Substitutions in a helical minibinder against a cAMP receptor protein

The target is a cAMP receptor protein from a Rhodospirillales bacterium, or possibly one domain of it. The site is a largely helical surface with hydrophobic residues along its middle and charged residues and short strands at its margins.

The target sequence is: MSQALKKERGMAGKVVYDRLVLFPGDEVFAEGDRGNWAYLVQAGQVAIVKRTPAGEEVVLGVLGPGRLFGEMALIDDQPRMATARALTSCQLILIDRYTFNSKLQKSDPLVRELLQNLTNNLRAITSRTLPALAGGQDEMVKP

The starting binder, 64 residues forming two helices joined by a loop, is: QENREFLSAILESLREEFERIMRVVARAAKKGKVGKKEAEEAERFSRKFEQYAEILEEIMEEDA

All structures and outcomes here are computed rather than measured, with the effect of each change inferred from a predicted complex. Each candidate is made from, and compared with, the best design so far, called the incumbent.

The first candidate is N3L+F45Y. Binder Asn3 hydrogen-bonds to target Ser107, while Phe45, on the second helix, lies against target Asn121, Ala124 and Ile125. Introducing the pair improves predicted binding, and the candidate becomes the incumbent. Leu3 rests on target Lys106 and Ser107, and Tyr45 keeps the ring's contacts while adding packing and a hydrogen bond with target Arg128. Either substitution could supply the gain.

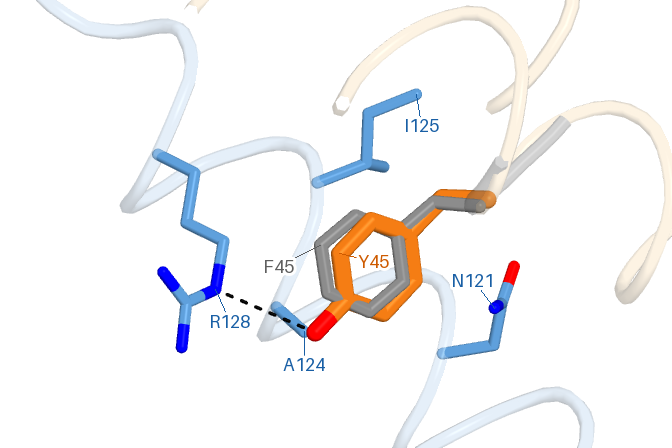
F45Y beside target Asn121, Ala124, Ile125 and Arg128, with the old side chain gray, the new one orange and target residues blue. Dashes in these pictures mark polar contacts in a single prediction; a bond that most other predictions lack is treated as absent in the text.

L3V+V25M+E38M+Y45K revisits both positions and alters binder Val25, which touches target Thr129, and Glu38, which only grazes the target. The set appears to hurt predicted binding severely and is discarded. Both methionines meet Thr129, but Val3 retains only target Lys106, and Lys45 only target Ile125. A likely cost is exchanging a broad aromatic face for a flexible positive side chain near target Arg128.

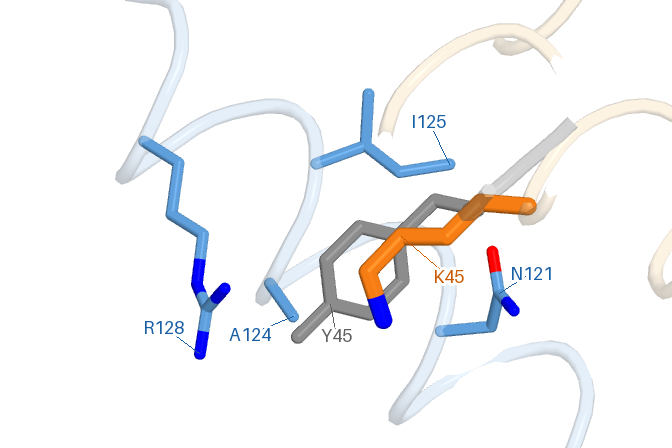
Y45K with target Asn121, Ala124, Ile125 and Arg128.

In I10M+Y45F, binder Ile10 starts against target Phe100, and Tyr45 is bonded to target Arg128. This variant's modelled binding is far weaker than the incumbent's. Met10 additionally reaches target Leu68, while Phe45 keeps its neighbours but loses the hydrogen bond. The missing hydroxyl or the more flexible methionine may be responsible, although the contacts hardly explain so large a decline.

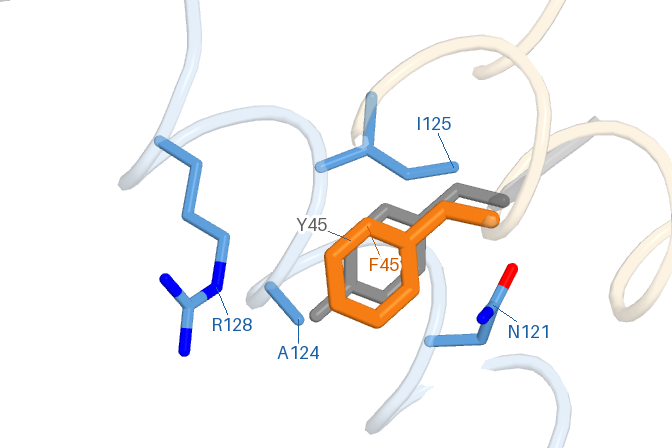
Y45F with target Asn121, Ala124, Ile125 and Arg128.

R20F replaces a binder arginine that skims the target from Leu60 to Leu63. Predicted binding remains comparable, and the incumbent stays. Phe20 covers target Val59, Leu60, Gly61 and Met140, which suggests that extra packing at this margin is worth little.

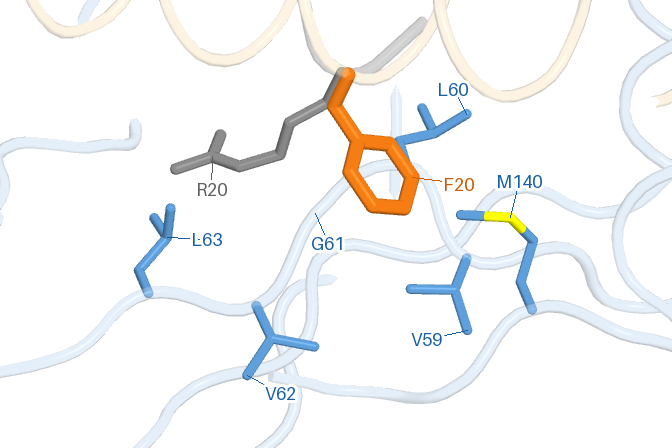
R20F with target Val59 to Leu63 and Met140.

A42I alters a second-helix alanine that scarcely reaches target Ile125 and Thr129. The binder is predicted to be tighter, and the substitution is carried forward. Ile42 lies against target Arg128, and binder Phe18, Arg20 and Ile21 gain contacts with target Leu122, Leu60 and Ile125, respectively. The larger side chain probably fills spare room and settles the helices. The gain comes despite losses at binder Val24 and Ala28 and of the Tyr45 hydrogen bond.

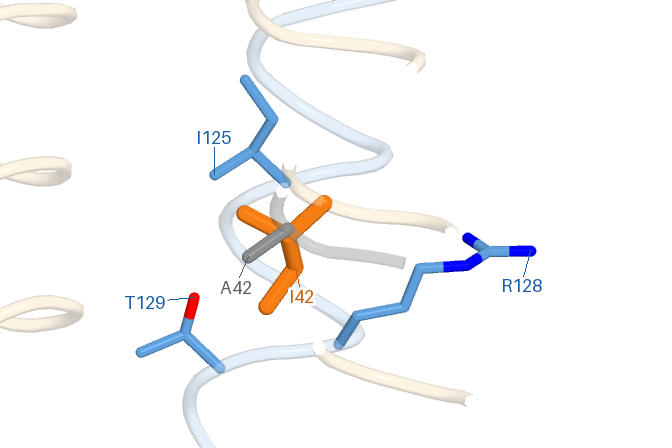
A42I with target Ile125, Arg128 and Thr129.

I10V+R20F changes binder Ile10, on target Phe100, and Arg20, now on target Leu60 and Gly61. Making both substitutions brings no real shift in predicted binding, and neither is kept. Val10 still meets Phe100, and Phe20 adds target Leu63. A smaller branched residue thus seems adequate at position 10.

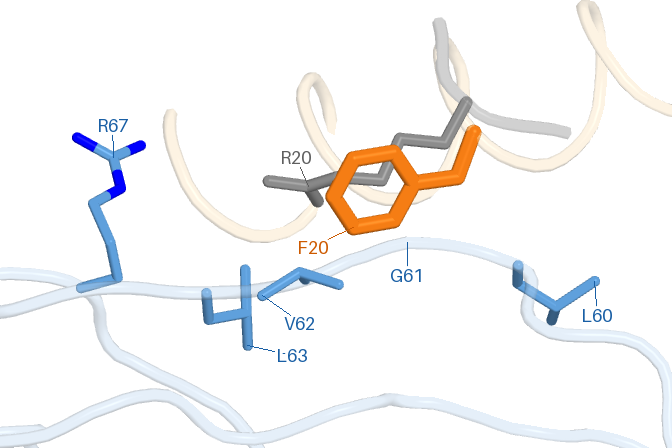
R20F with target Leu60 to Leu63 and Arg67.

In F18Y+K37Y+E38R+I59V, binder Phe18 begins on target Leu122 and Ile125, and Ile59 on target Leu110, while Lys37 has no stable partner and Glu38 brushes target Arg128. The set seems not to matter for computed binding and is dropped. Tyr18 and Val59 preserve their predecessors' contacts, Tyr37 stays free, and Arg38 leans on Arg128. The conservative changes probably leave the packing much as it was.

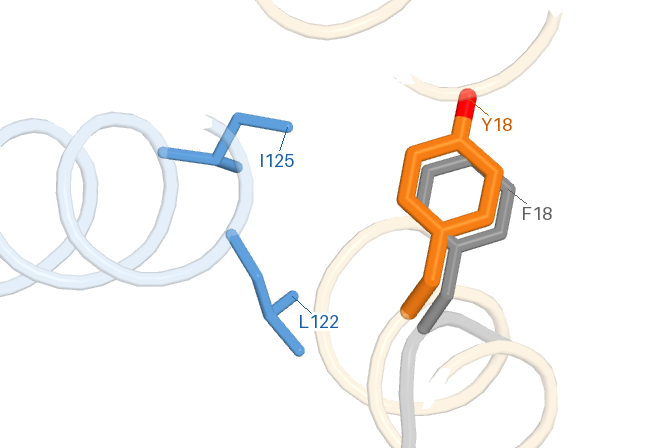
F18Y with target Leu122 and Ile125.

I10V+S13G+K48P+F49I alters both binder helices. Beyond Ile10, Ser13 hydrogen-bonds to target Glu71 and the Leu68 backbone, Lys48 grazes target Asn121, and Phe49 covers target Leu118, Asn121 and Leu122. This candidate's predicted binding is much weaker than the incumbent's. Ile49 keeps the same partners and Val10 adds target Leu68 and Leu115, but Gly13 loses both hydrogen bonds, and binder Ile42 leaves target Arg128. Glycine and proline also tend to destabilize helices, so lost bonds and a disturbed scaffold may both contribute.

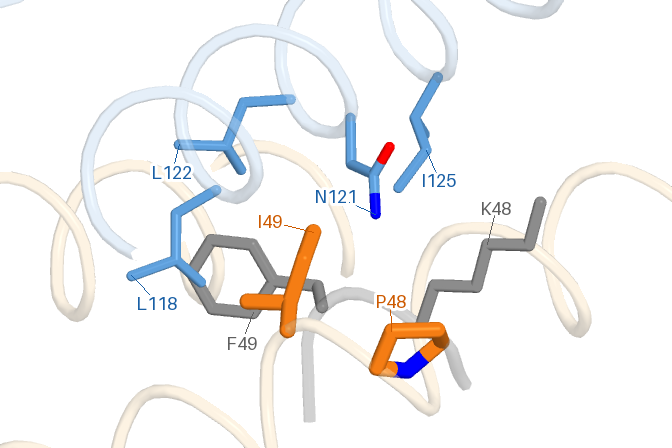
K48P+F49I with target Leu118, Asn121, Leu122 and Ile125.

L3A+E16G+E17D+V25S shortens four binder residues: Leu3 on target Lys106 and Ser107, Glu16 in a salt bridge with target Arg67, Glu17 on target Leu122, and Val25 on target Thr129. Modelled binding afterwards remains comparable, leaving the incumbent in place. Ala3 and Gly16 disengage, Asp17 keeps Leu122 but nears the like charge of target Glu71, and Ser25 hydrogen-bonds to Thr129. New contacts, including binder Leu14 with target Thr119, may offset the losses.

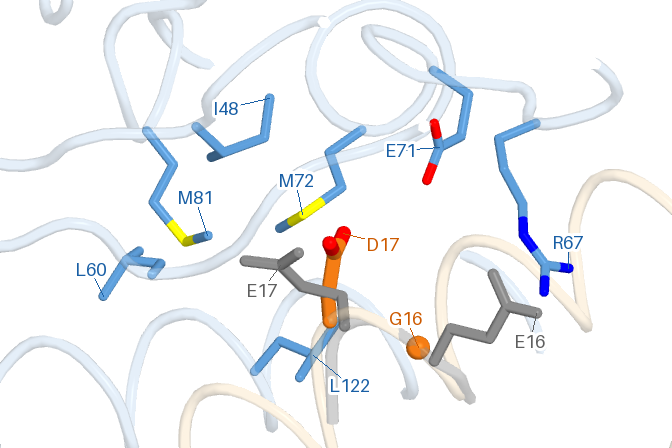
E16G+E17D with target Arg67, Glu71, Met72 and Leu122.

In E2L+A9V+L11E+A28E, binder Glu2 initially pairs with target Lys103 and Ala28 touches target Leu133, whereas Ala9 and Leu11 make only glancing contact. The candidate is predicted to bind on a par with the incumbent and is not retained. Val9 reaches target Leu68, Leu2 and Glu11 have no steady partners, and Glu28 merely grazes target Thr129. The lost salt bridge and Leu133 packing therefore look dispensable here.

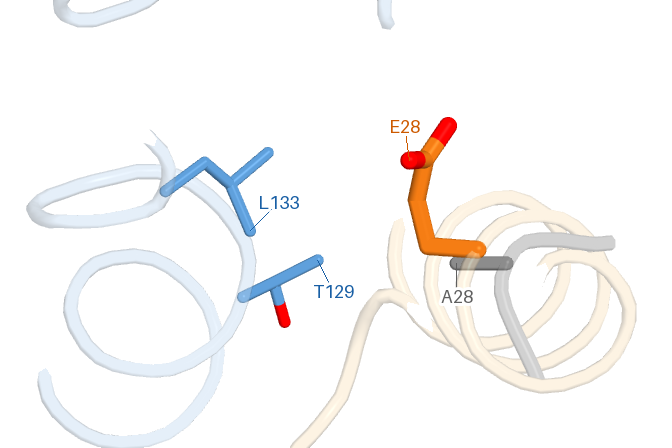
A28E with target Thr129 and Leu133.

V34I+E38R+S46A+Y52D changes three binder residues that lightly touch target Ala132, Arg128 and Ile125, respectively, and Tyr52, which lies on target Leu114, Asn117 and Leu118. Introducing them improves predicted binding, and all four pass into the incumbent. Arg38 lies along Arg128 and forms a salt bridge with target Asp138. Asp52 keeps both leucine contacts and hydrogen-bonds to Asn117, while Ile34 and Ala46 remain marginal. Binder Ile42 also gains Ile125, and Tyr45 recovers its hydrogen bond. Better polar pairing is a plausible cause, but no substitution is isolated, and E38R appeared earlier in a neutral set.

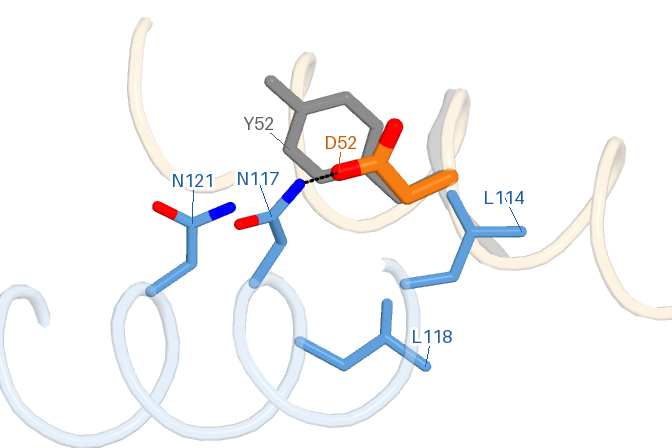
Y52D with target Leu114, Asn117, Leu118 and Asn121.

R20F is applied to this new incumbent, whose Arg20 sits loosely beside target Leu60, Gly61 and Leu63. It seems to make no difference to predicted binding and is not adopted. Phe20 engages these residues, but binder Ile42 loses target Ile125 and Asp52 loses its hydrogen bond, so gains and losses may cancel.

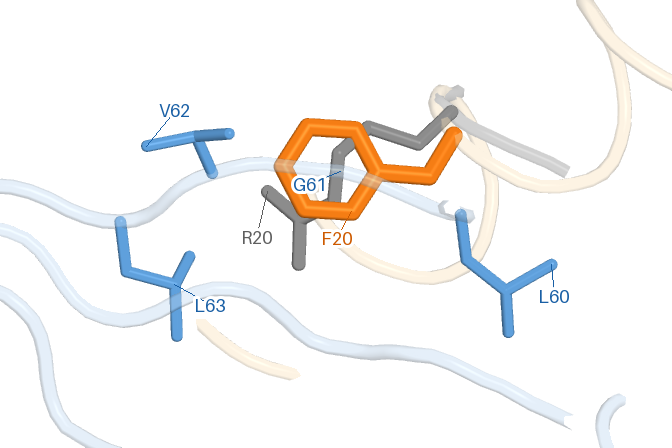
R20F with target Leu60 to Leu63.

R20F+K48Q couples the same substitution with one at binder Lys48, which skims target Asn121. The variant's computed binding is level with that of the incumbent, which stays. Phe20 rests on target Leu60 and Gly61, and Gln48 remains marginal, consistent with both positions being peripheral.

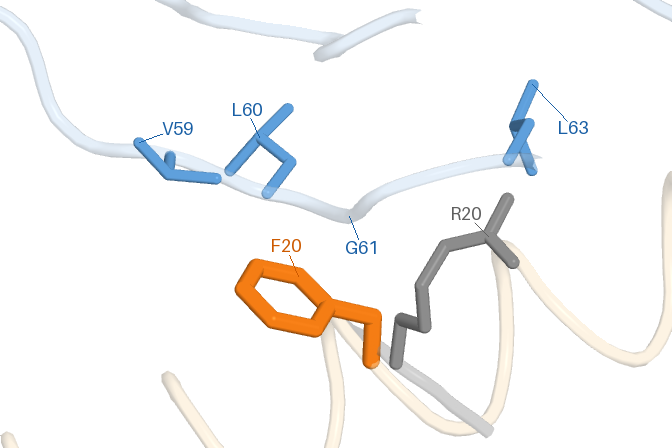
R20F with target Val59, Leu60, Gly61 and Leu63.

E2D+E17F+I21L+F49Y involves binder Glu2, paired with target Lys103, Glu17 and Phe49, both touching target Leu122, and Ile21, on target Ile125, Thr126 and Thr129. Predicted binding is little changed, and the set is left behind. Asp2 keeps the salt bridge, and Phe17 adds target Leu60, Met72 and Met81. However, Leu21 loses Thr129 and Tyr49 loses target Asn121, so contact seems to be redistributed without net benefit.

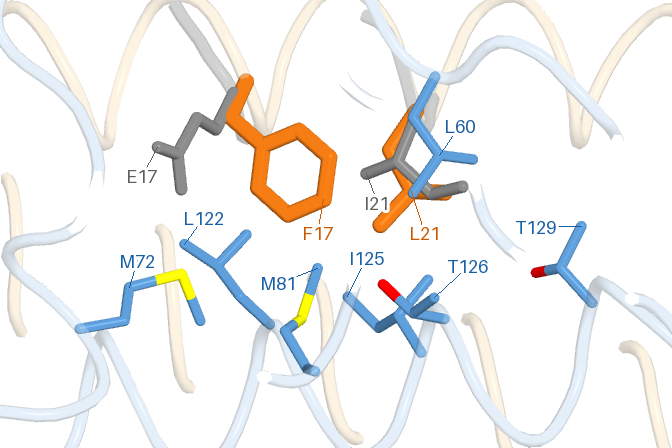
E17F+I21L with target Leu60, Met72, Met81, Leu122, Ile125, Thr126 and Thr129.

In F6V+R20M+V24I+A46M, binder Phe6 starts among target Phe100, Lys103 and Leu104, Val24 touches target Leu133, and Arg20 and Ala46 are hardly engaged. The candidate is predicted to bind more loosely and is discarded. Met20 and Ile24 gain packing around target Leu60, and Met46 meets target Ile125, but Val6 only brushes Lys103. Loss of the aromatic anchor is a likely cause, although binder Ile21 and Met22 also lose contacts, perhaps through crowding by Met46.

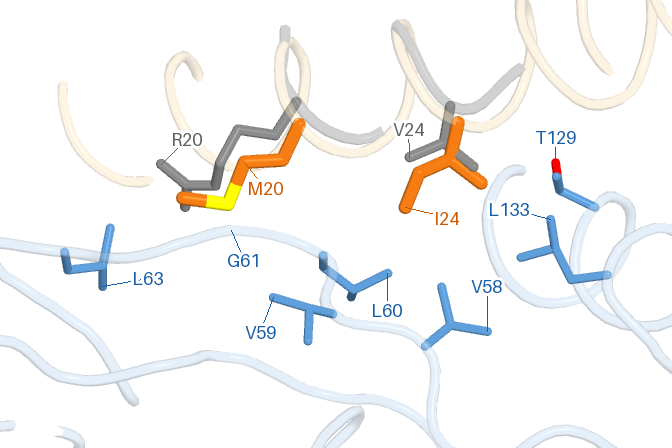
R20M+V24I with target Leu60, Gly61, Leu63, Thr129 and Leu133.

I21L alone changes the branching of the binder residue on target Ile125, Thr126 and Thr129. Introducing it yields no appreciable shift in predicted binding, so Ile21 stays. Leu21 loses Thr129, and binder Tyr45 loses its hydrogen bond to target Arg128, suggesting that neither interaction is essential.

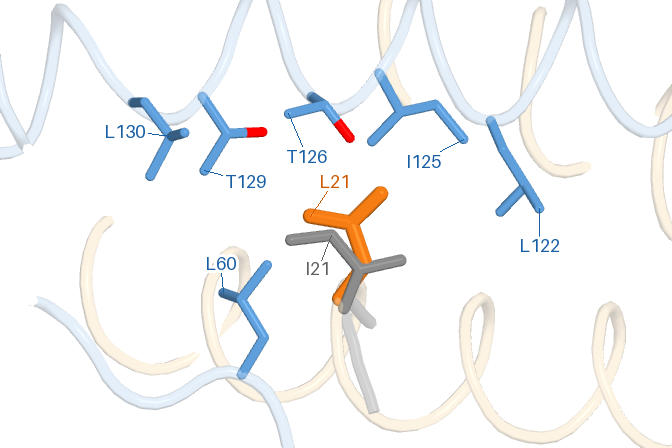
I21L with target Leu122, Ile125, Thr126 and Thr129.

F18W+K33M+G35K+A46I alters binder Phe18, on target Leu122 and Ile125, the loop residue Lys33, on target Ala132, and the barely engaged Gly35 and Ala46. The combination appears to damage modelled binding greatly and is rejected. Trp18 keeps its partners, but the other new residues make little or no contact, and binder Arg38 and Ile42 both lose their packing against target Arg128. Added bulk between the helices, or loss of the flexible loop glycine, may shift the second helix.

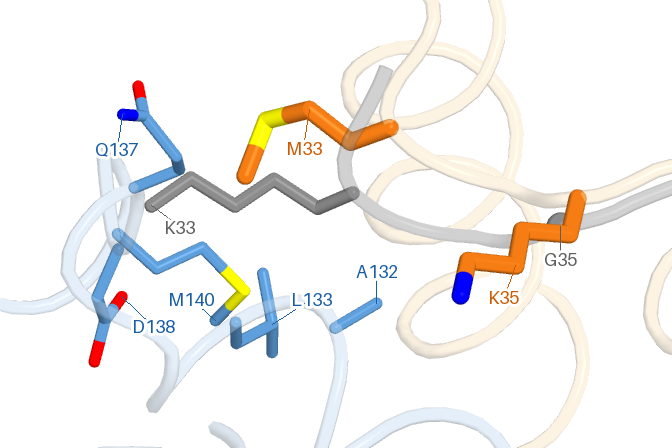
K33M+G35K with target Ala132, Leu133, Gln137, Asp138 and Met140.

The best design overall is therefore N3L+V34I+E38R+A42I+F45Y+S46A+Y52D. It is predicted to bind far better than the starting binder, and its interface is modelled with confidence.

Its sequence is: QELREFLSAILESLREEFERIMRVVARAAKKGKIGKKRAEEIERYARKFEQDAEILEEIMEEDA

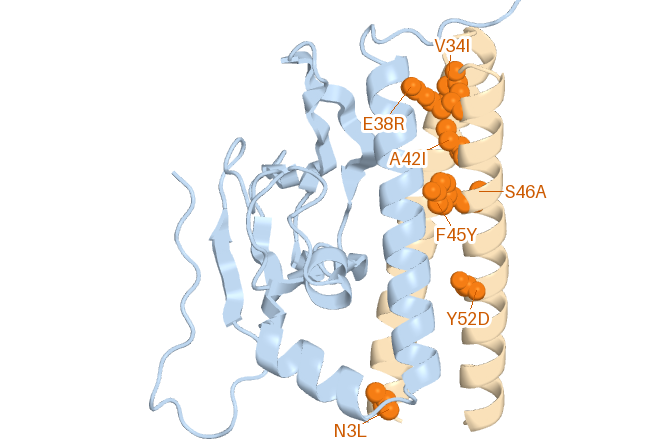
The final complex, with the target pale blue, the binder pale orange and side chains that differ from the start as orange spheres.

Against this target, the predictions favor a continuous hydrophobic face spread over two intact helices. On the binder's first helix, this means an aromatic residue at position 6 and a branched aliphatic one at 10, both against target Phe100, followed by Leu14, Phe18 and isoleucine or leucine at 21 around target Leu122 and Ile125. On the second, binder Phe49, Ile55, Leu56 and Ile59 follow the target's leucine-rich helix. Target Arg128 appears best served by tyrosine at binder position 45 and isoleucine at 42, the latter being the only gain traced to a single substitution.

Around this face, the favored design pairs binder Ser13 with target Glu71 and the Leu68 backbone, binder Arg38 with target Asp138, and binder Asp52 with target Asn117. Extra packing from binder position 20 offers no predicted advantage. Judging from combined substitutions only, the predictions argue against shrinking binder Phe6, methionine at 10, lysine at 45, glycine at 13 or proline at 48, replacing the loop glycine, and much added bulk at 18 or 46.